# Side-chain edits in a minibinder for a DUF3828 protein

Our target is a DUF3828 domain-containing protein from Gammaproteobacteria.

Here is its sequence: METLEEELRTTALEFGARIVAREFEAAHALLSPQLASEISPGDLEHEFDEMIVHFDTEDAAPVPDALQKVDEDDFGVWVYMPIEGDGELEAINLALKKEDGQYRITDIEWGKVWKGA

And here is our starting minibinder: SEEKAKRIAAQIILMLVQSMLFLMYKNGASRKELLKEFDILKEEFIAAAPEAIKDGLRAAMSDKEGIVDGVMARGDKRRAKLAKKHGLTPNNQ

The two are predicted to dock like this:
């Protein structure tokens, strides 16, 4: 199990919390300027709704104790953030990079399981 | 409920296994090596898991080739995205 820097963990969990609360403008504000220019708050809503389409509940939540670093590359540190809803599980994968002293989300991959196409 | 918690626990363990395989793949492991390591990790994690979740964990880890292929596909996608960011097109791989 790899530990995460506290500030990075806090930013990732804030993003997850904003998404599941459907505060897509606030979630969008956590994106790097470059990513924010490429996707809108409405795009975040669309991707989230598609990801959780099979949930039988409107209540989703991150699983903070299962937040996990999975890689590091030029997009930054990649973390896997499980999202659960009434026994169903999905995940948001976030790349985070510290820019000017603050972590920003530089990329997002939606989906719980790493499966072939 | 208790059944939901068991499923979530099994899925979290699967994510740990996938993360370990992903790092191996990034470091040059072949598909054959990933399949072999999956068998080892499956045996070890099931043996160590609480009895209550062993069946759920076996089920979560039942699609060995799908899980390994998924790890490779995600690694390939990230490699392609990085190449695109550095000035290579997706078709130029």
């Amino acid at each position: 199990m790899e530990t995460l820097e506290e500030e990075l963990r806090t930013t990732a969990l804030e993003f997850g919390a904003r998404i599941v609360a459907r505060e897509f403008e606030a979630a969008h504000a956590l994106l790097s300027p470059q990513l924010a220019s490429e996707i809108s708050p409405g795009d975040l809503e669309h991707e989230f709704d598609e990801m959780i389409v099979h949930f039988d509940t409107e209540d989703a939540a991150p699983v903070p104790d299962a937040l996990q670093k999975v890689d590091e590359d030029d997009f930054g540190v990649w973390v896997y953030m499980p999202i659960e809803g009434d026994g169903e599980l999905e995940a948001i994968n976030l790349a985070l990079k510290k820019e000017d002293g603050q972590y920003r989300i530089t990329d997002i991959e939606w989906g719980k399981v790493w499966k072939g196409a | 409920s208790e059944e939901k918690a068991k499923r979530i626990a099994a899925q979290i363990i699967l994510m740990l296994v996938q993360s370990m395989l992903f790092l191996m793949y990034k470091n040059g492991a072949s598909r054959k090596e990933l399949l072999k390591e999956f068998d080892i990790l499956k045996e070890e994690f099931i043996a160590a898991a609480p009895e209550a979740i062993k069946d759920g964990l076996r089920a979560a880890m039942s699609d060995k080739e799908g899980i390994v292929d998924g790890v490779m596909a995600r690694g390939d996608k990230r490699r392609a995205k990085l190449a695109k960011k550095h000035g290579l097109t997706p078709n130029n791989q």

Every structure and binding outcome we discuss is a computer prediction, not a measurement.

## Design 1

We begin in the binder's helix 4, with G to V at position 66. With this edit installed, the binder is predicted to be inferior. G66 only grazes the target's W114, and with valine the complex cannot be modelled reliably. Perhaps a branched side chain fits poorly here. The start remains the running best.

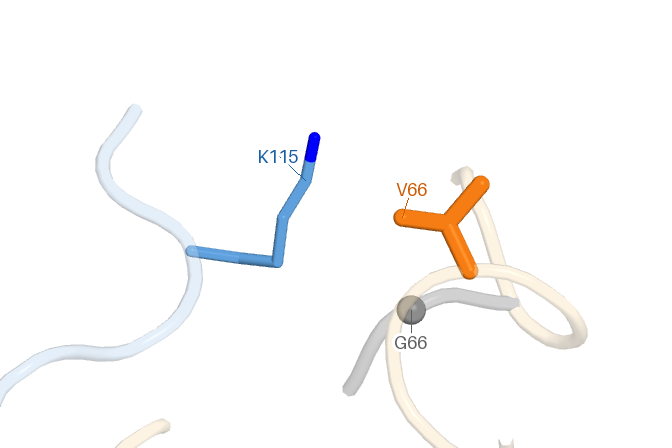
G to V at position 66, with the old residue gray, the new one orange and the target's K115 blue. Only one of the repeated predictions is pictured each time, with dashes for its possible hydrogen bonds; a bond that most other predictions lack is treated as absent in the text.

## Design 2

Now we pair G to D at position 66 with R to N at position 74, both in helix 4. This variant's predicted binding parallels the running best. D66 makes no lasting contact. N74 gives up arginine's links to the target's N93 and E109, but hydrogen-bonds to the V113 backbone and still touches W114. These changes may offset each other. Neither edit is kept.

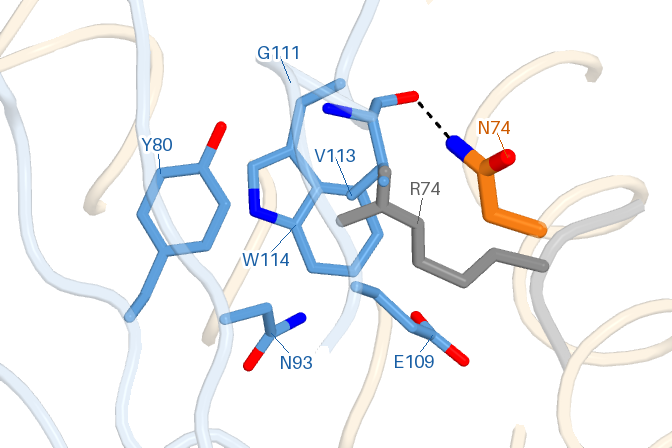
R to N at position 74, with target residues N93, E109, V113 and W114.

## Design 3

Take F to Y at position 22, in helix 1, together with R to K at position 78, in helix 4. We would expect binding about as tight as the running best's. Y22 hydrogen-bonds to the target's D71 but leaves W114. K78 keeps the salt bridge to the target's E109 while losing D71 and W78. Preserving a ring and a positive charge may be why the pair is tolerated. We stay with the start.

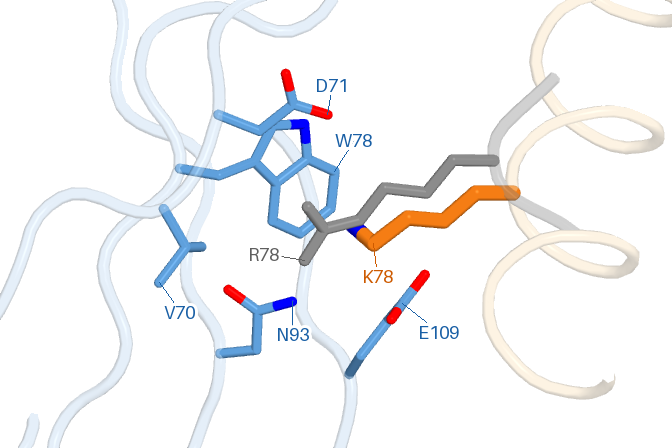
R to K at position 78, with target residues D71, W78 and E109.

## Design 4

Notice that R to Y at position 74 is expected to strengthen the complex greatly. Arginine hydrogen-bonds to the target's N93, pairs with E109 and rests on W114. Tyrosine hydrogen-bonds to N93 and E109, and lies against E109, V113 and W114. Its rigid ring probably improves packing while its hydroxyl satisfies the polar partners. This becomes the running best.

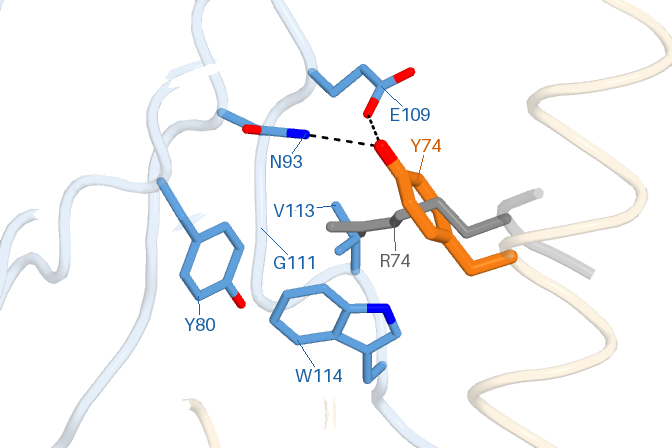
R to Y at position 74, with target residues N93, E109, V113 and W114.

## Design 5

With K to L at position 85, further along helix 4, we get an equivalent binder in the prediction. Both side chains lean on the target's D74 and F75, which suggests that lysine's hydrocarbon stem matters more here than its charge. We keep K85.

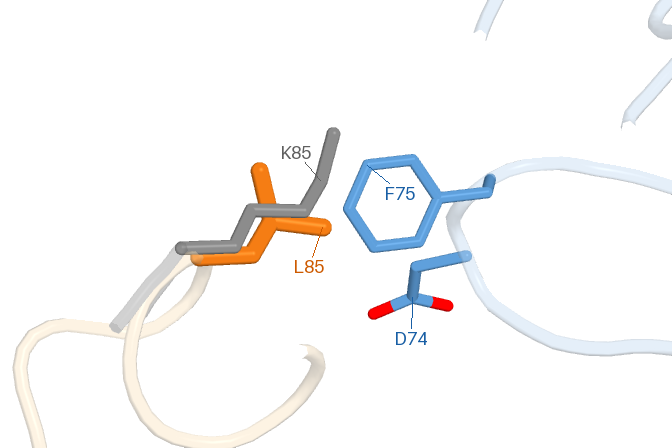
K to L at position 85, with target residues D74 and F75.

## Design 6

Next is Y to Q at position 74, whose computed binding falls far below the running best. Glutamine still reaches the target's E109, V113 and W114, but loses the N93 hydrogen bond and the packing against E109. A flexible amide apparently cannot replace the ring and hydroxyl, so Y74 stays.

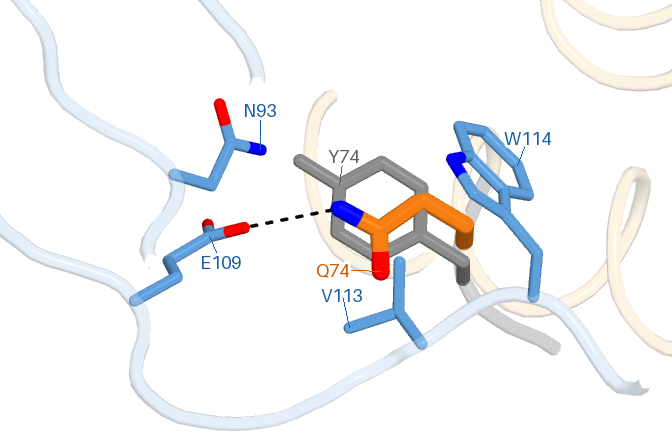
Y to Q at position 74, with target residues N93, E109, V113 and W114.

## Design 7

For V to Y at position 71, in helix 4, we would expect much weaker binding than the running best. Valine touches the target's W114, and tyrosine adds V113. In helix 1, however, the binder's I8 loses the target's E88 and L89, and its F22 loses W114. The extra bulk may shift the whole binder. We keep V71.

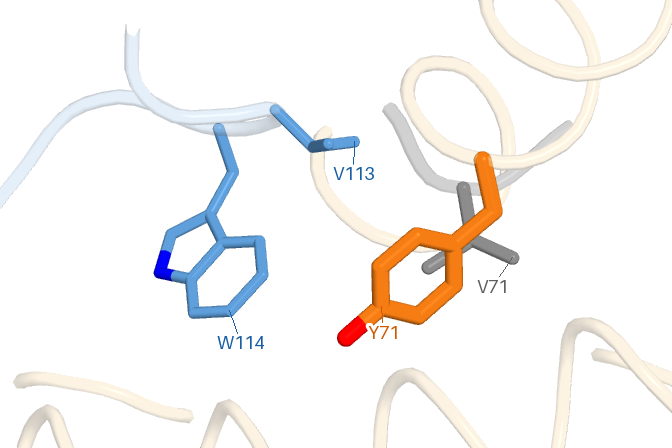
V to Y at position 71, with target residues V113 and W114.

## Design 8

In helix 1, L to Y at position 16 is expected to leave the complex about as stable. Leucine touches the target's M1, and tyrosine also reaches Q68. An added contact need not bring a benefit, and L16 stays.

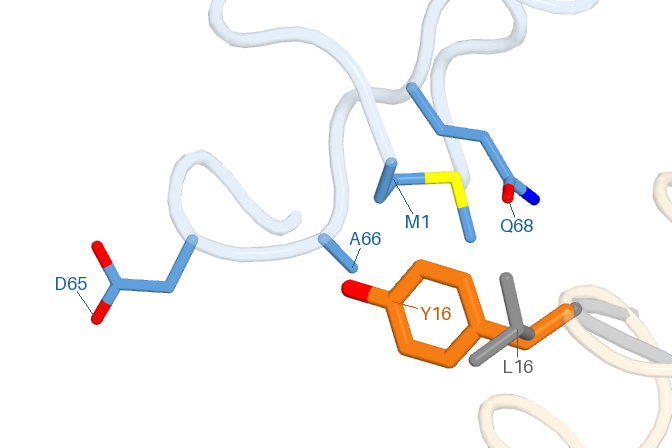
L to Y at position 16, with target residues M1 and Q68.

## Design 9

With I to K at position 8, also in helix 1, the prediction is a poorer binder. Isoleucine nestles against the target's G87, E88 and L89, whereas lysine merely brushes E84. The binder's neighbouring R7 also loses its hold on G87 and E88. This spot seems to favor hydrophobic packing, and we keep I8.

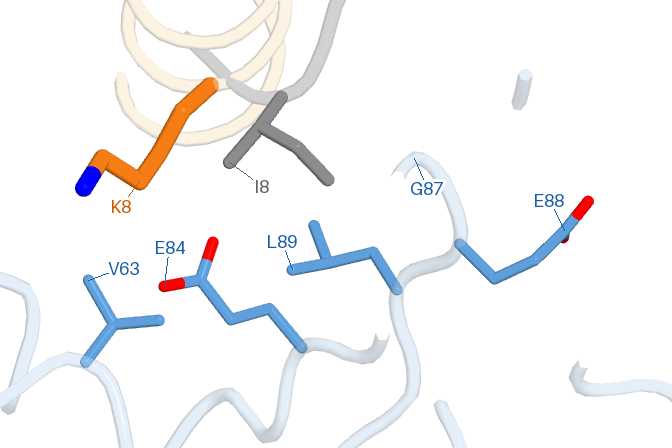
I to K at position 8, with target residues E84, G87, E88 and L89.

## Design 10

The variant with R to Q at position 78 is predicted to underperform the running best by a wide margin. Arginine forms salt bridges with the target's D71 and D73 and lies against W78. With neutral glutamine, no dependable binding arrangement emerges, plausibly because this acidic patch needs a positive partner. R78 stays.

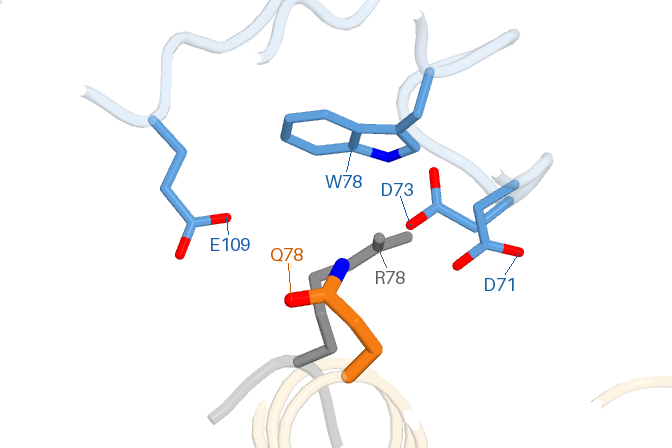
R to Q at position 78, with target residues D71, D73 and W78.

## Design 11

Now combine I to K at position 12, in helix 1, with V to Q at position 71. One would expect this variant to bind far more weakly than the running best. The original hydrophobic side chains touch the target's A66 and W114, respectively. With both made polar, the binder's placement is uncertain, and we cannot say which edit is responsible. Neither is kept.

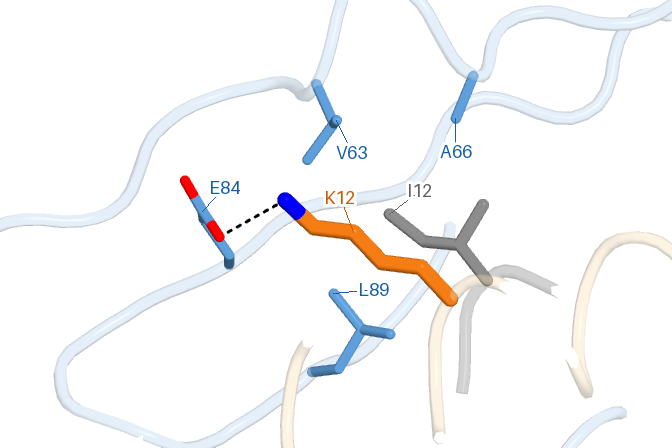
I to K at position 12, with target residues V63, A66, E84 and L89.

## Design 12

Note that F to M at position 22 is expected to weaken the complex sharply. Phenylalanine spans the target's D71 and W114, while methionine keeps only W114, and the binder's Y74 stops packing against E109. Since tyrosine is tolerated here in design 3, the aromatic shape may be what counts. We keep F22.

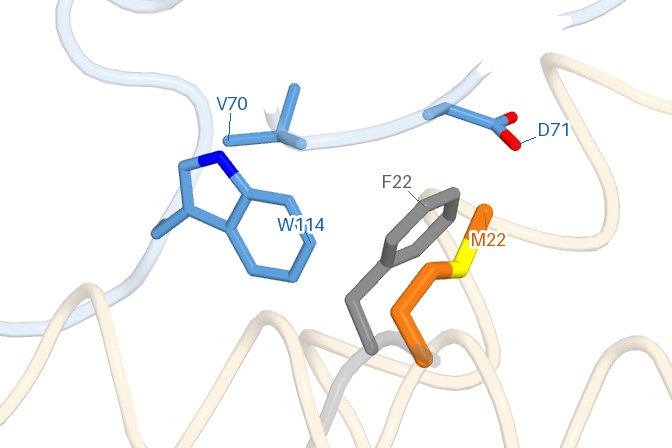
F to M at position 22, with target residues V70, D71 and W114.

## Design 13

With I to S at position 12 installed, the binder is predicted to be superior. Isoleucine's contact with the target's A66 gives way to a backbone hydrogen bond with Q68. The binder's K4 switches its salt bridge from the target's D86 to E84, and its I8 picks up V63. A smaller side chain may let helix 1 settle more favorably. S12 joins Y74 in the running best.

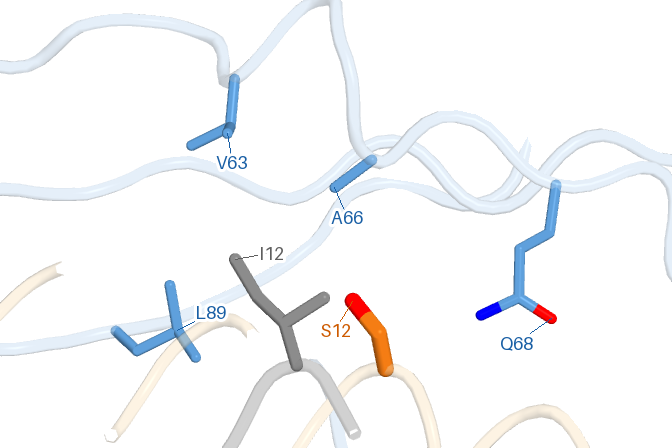
I to S at position 12, with target residues V63, A66 and Q68.

## Design 14

For I to R at position 8, modelled binding trails far behind the running best. Isoleucine sits against the target's V63 and L89. Arginine keeps V63, loses L89 and forms a salt bridge with E84, which the binder's K4 gives up. As with lysine, charge looks like a poor substitute for packing on L89. I8 stays.

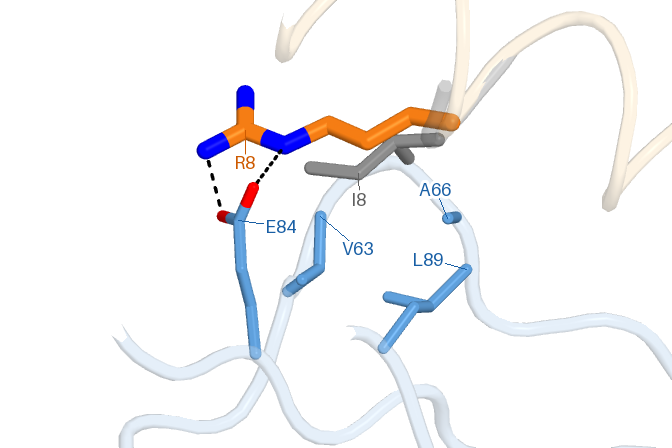
I to R at position 8, with target residues V63, E84 and L89.

## Design 15

Back in helix 4, we would expect L to Y at position 82 to give much looser binding than the running best. Leucine fits against the target's loop at D73 and F75. Tyrosine touches D74 instead, and the binder's Y74 loses its hydrogen bond to the target's E109. The ring may be too large for leucine's place, and we keep L82.

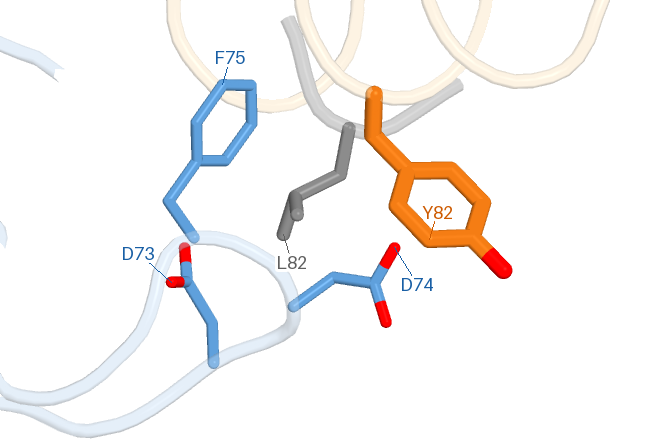
L to Y at position 82, with target residues D73, D74 and F75.

## Design 16

Consider V to W at position 71, which is expected to destabilize the complex severely. Valine now only skims the target's W114, yet tryptophan leaves us without a trustworthy model of the complex. Together with the tyrosine result, this suggests that room is limited. V71 stays.

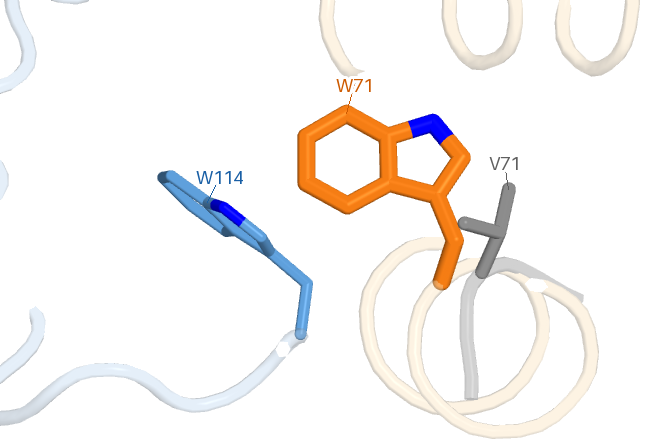
V to W at position 71, with target residue W114.

## Design 17

With M to V at position 15 and L to Q at position 23, both in helix 1, we have a better predicted binder. V15 keeps methionine's contacts with the target's Q68, Y80 and W114 but releases V70. Where L23 has no consistent partner, Q23 hydrogen-bonds to the target's D71 and the V70 backbone. The binder's Y74 also regains N93 and V113. The new bonds may help, though we cannot credit either edit alone. Both enter the running best.

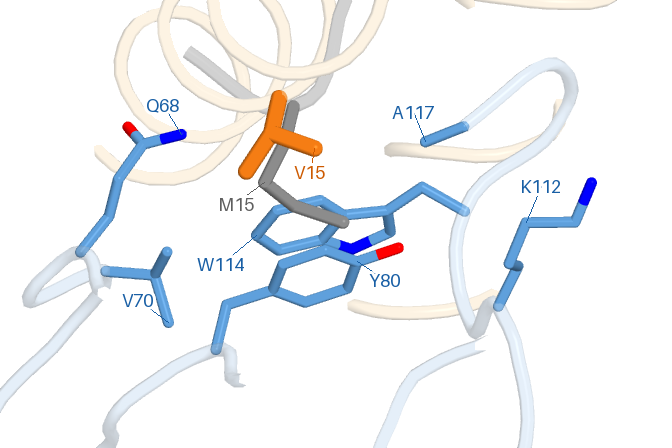
M to V at position 15, with target residues Q68, V70, Y80 and W114.

## Design 18

The variant with R to Y at position 78 greatly underperforms the running best in predicted binding. Tyrosine hydrogen-bonds to the target's D73, but forfeits arginine's salt bridges with D71 and D73 and its contact with W78. Again, positive charge appears important, and we keep R78.

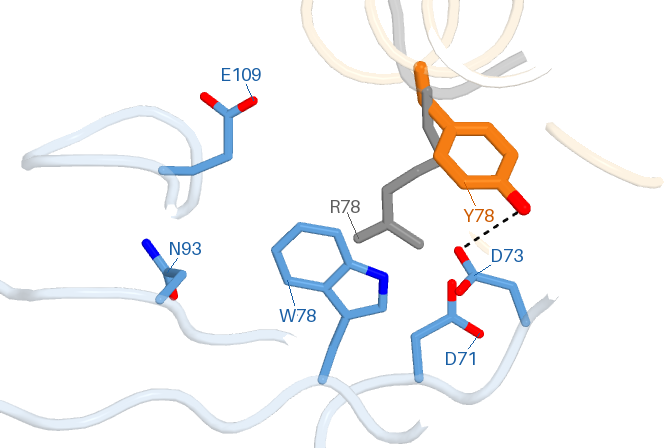
R to Y at position 78, with target residues D71, D73 and W78.

## What this target wants

Our overall best is design 17, predicted to bind far better than the start. It carries I to S at position 12, M to V at position 15, L to Q at position 23 and R to Y at position 74.

Here is its sequence: SEEKAKRIAAQSILVLVQSMLFQMYKNGASRKELLKEFDILKEEFIAAAPEAIKDGLRAAMSDKEGIVDGVMAYGDKRRAKLAKKHGLTPNNQ

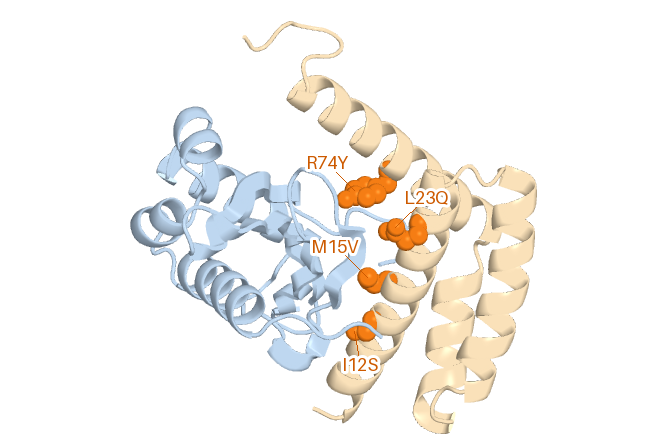
The whole final complex, with the target pale blue, the binder pale orange and side chains that differ from the start as orange spheres.

The binder's helices 1 and 4 carry this confidently modelled interface. On helix 4, the predictions favor tyrosine at 74, which meets the target's N93, E109, V113 and W114, and a positive charge at 78, facing its acidic D71 and D73. They also favor modest aliphatic side chains, valine at 71 and leucine at 82.

On helix 1, they favor hydrophobic isoleucine at 8, small serine at 12 and an aromatic ring at 22, with valine at 15 and glutamine at 23 supported only as a pair. Binder positions 16 and 85 tolerate the edits tried.

Finally, the predictions advise against positive charge at 8, methionine at 22, valine at 66, bulky rings at 71 or 82, and neutral residues at 78.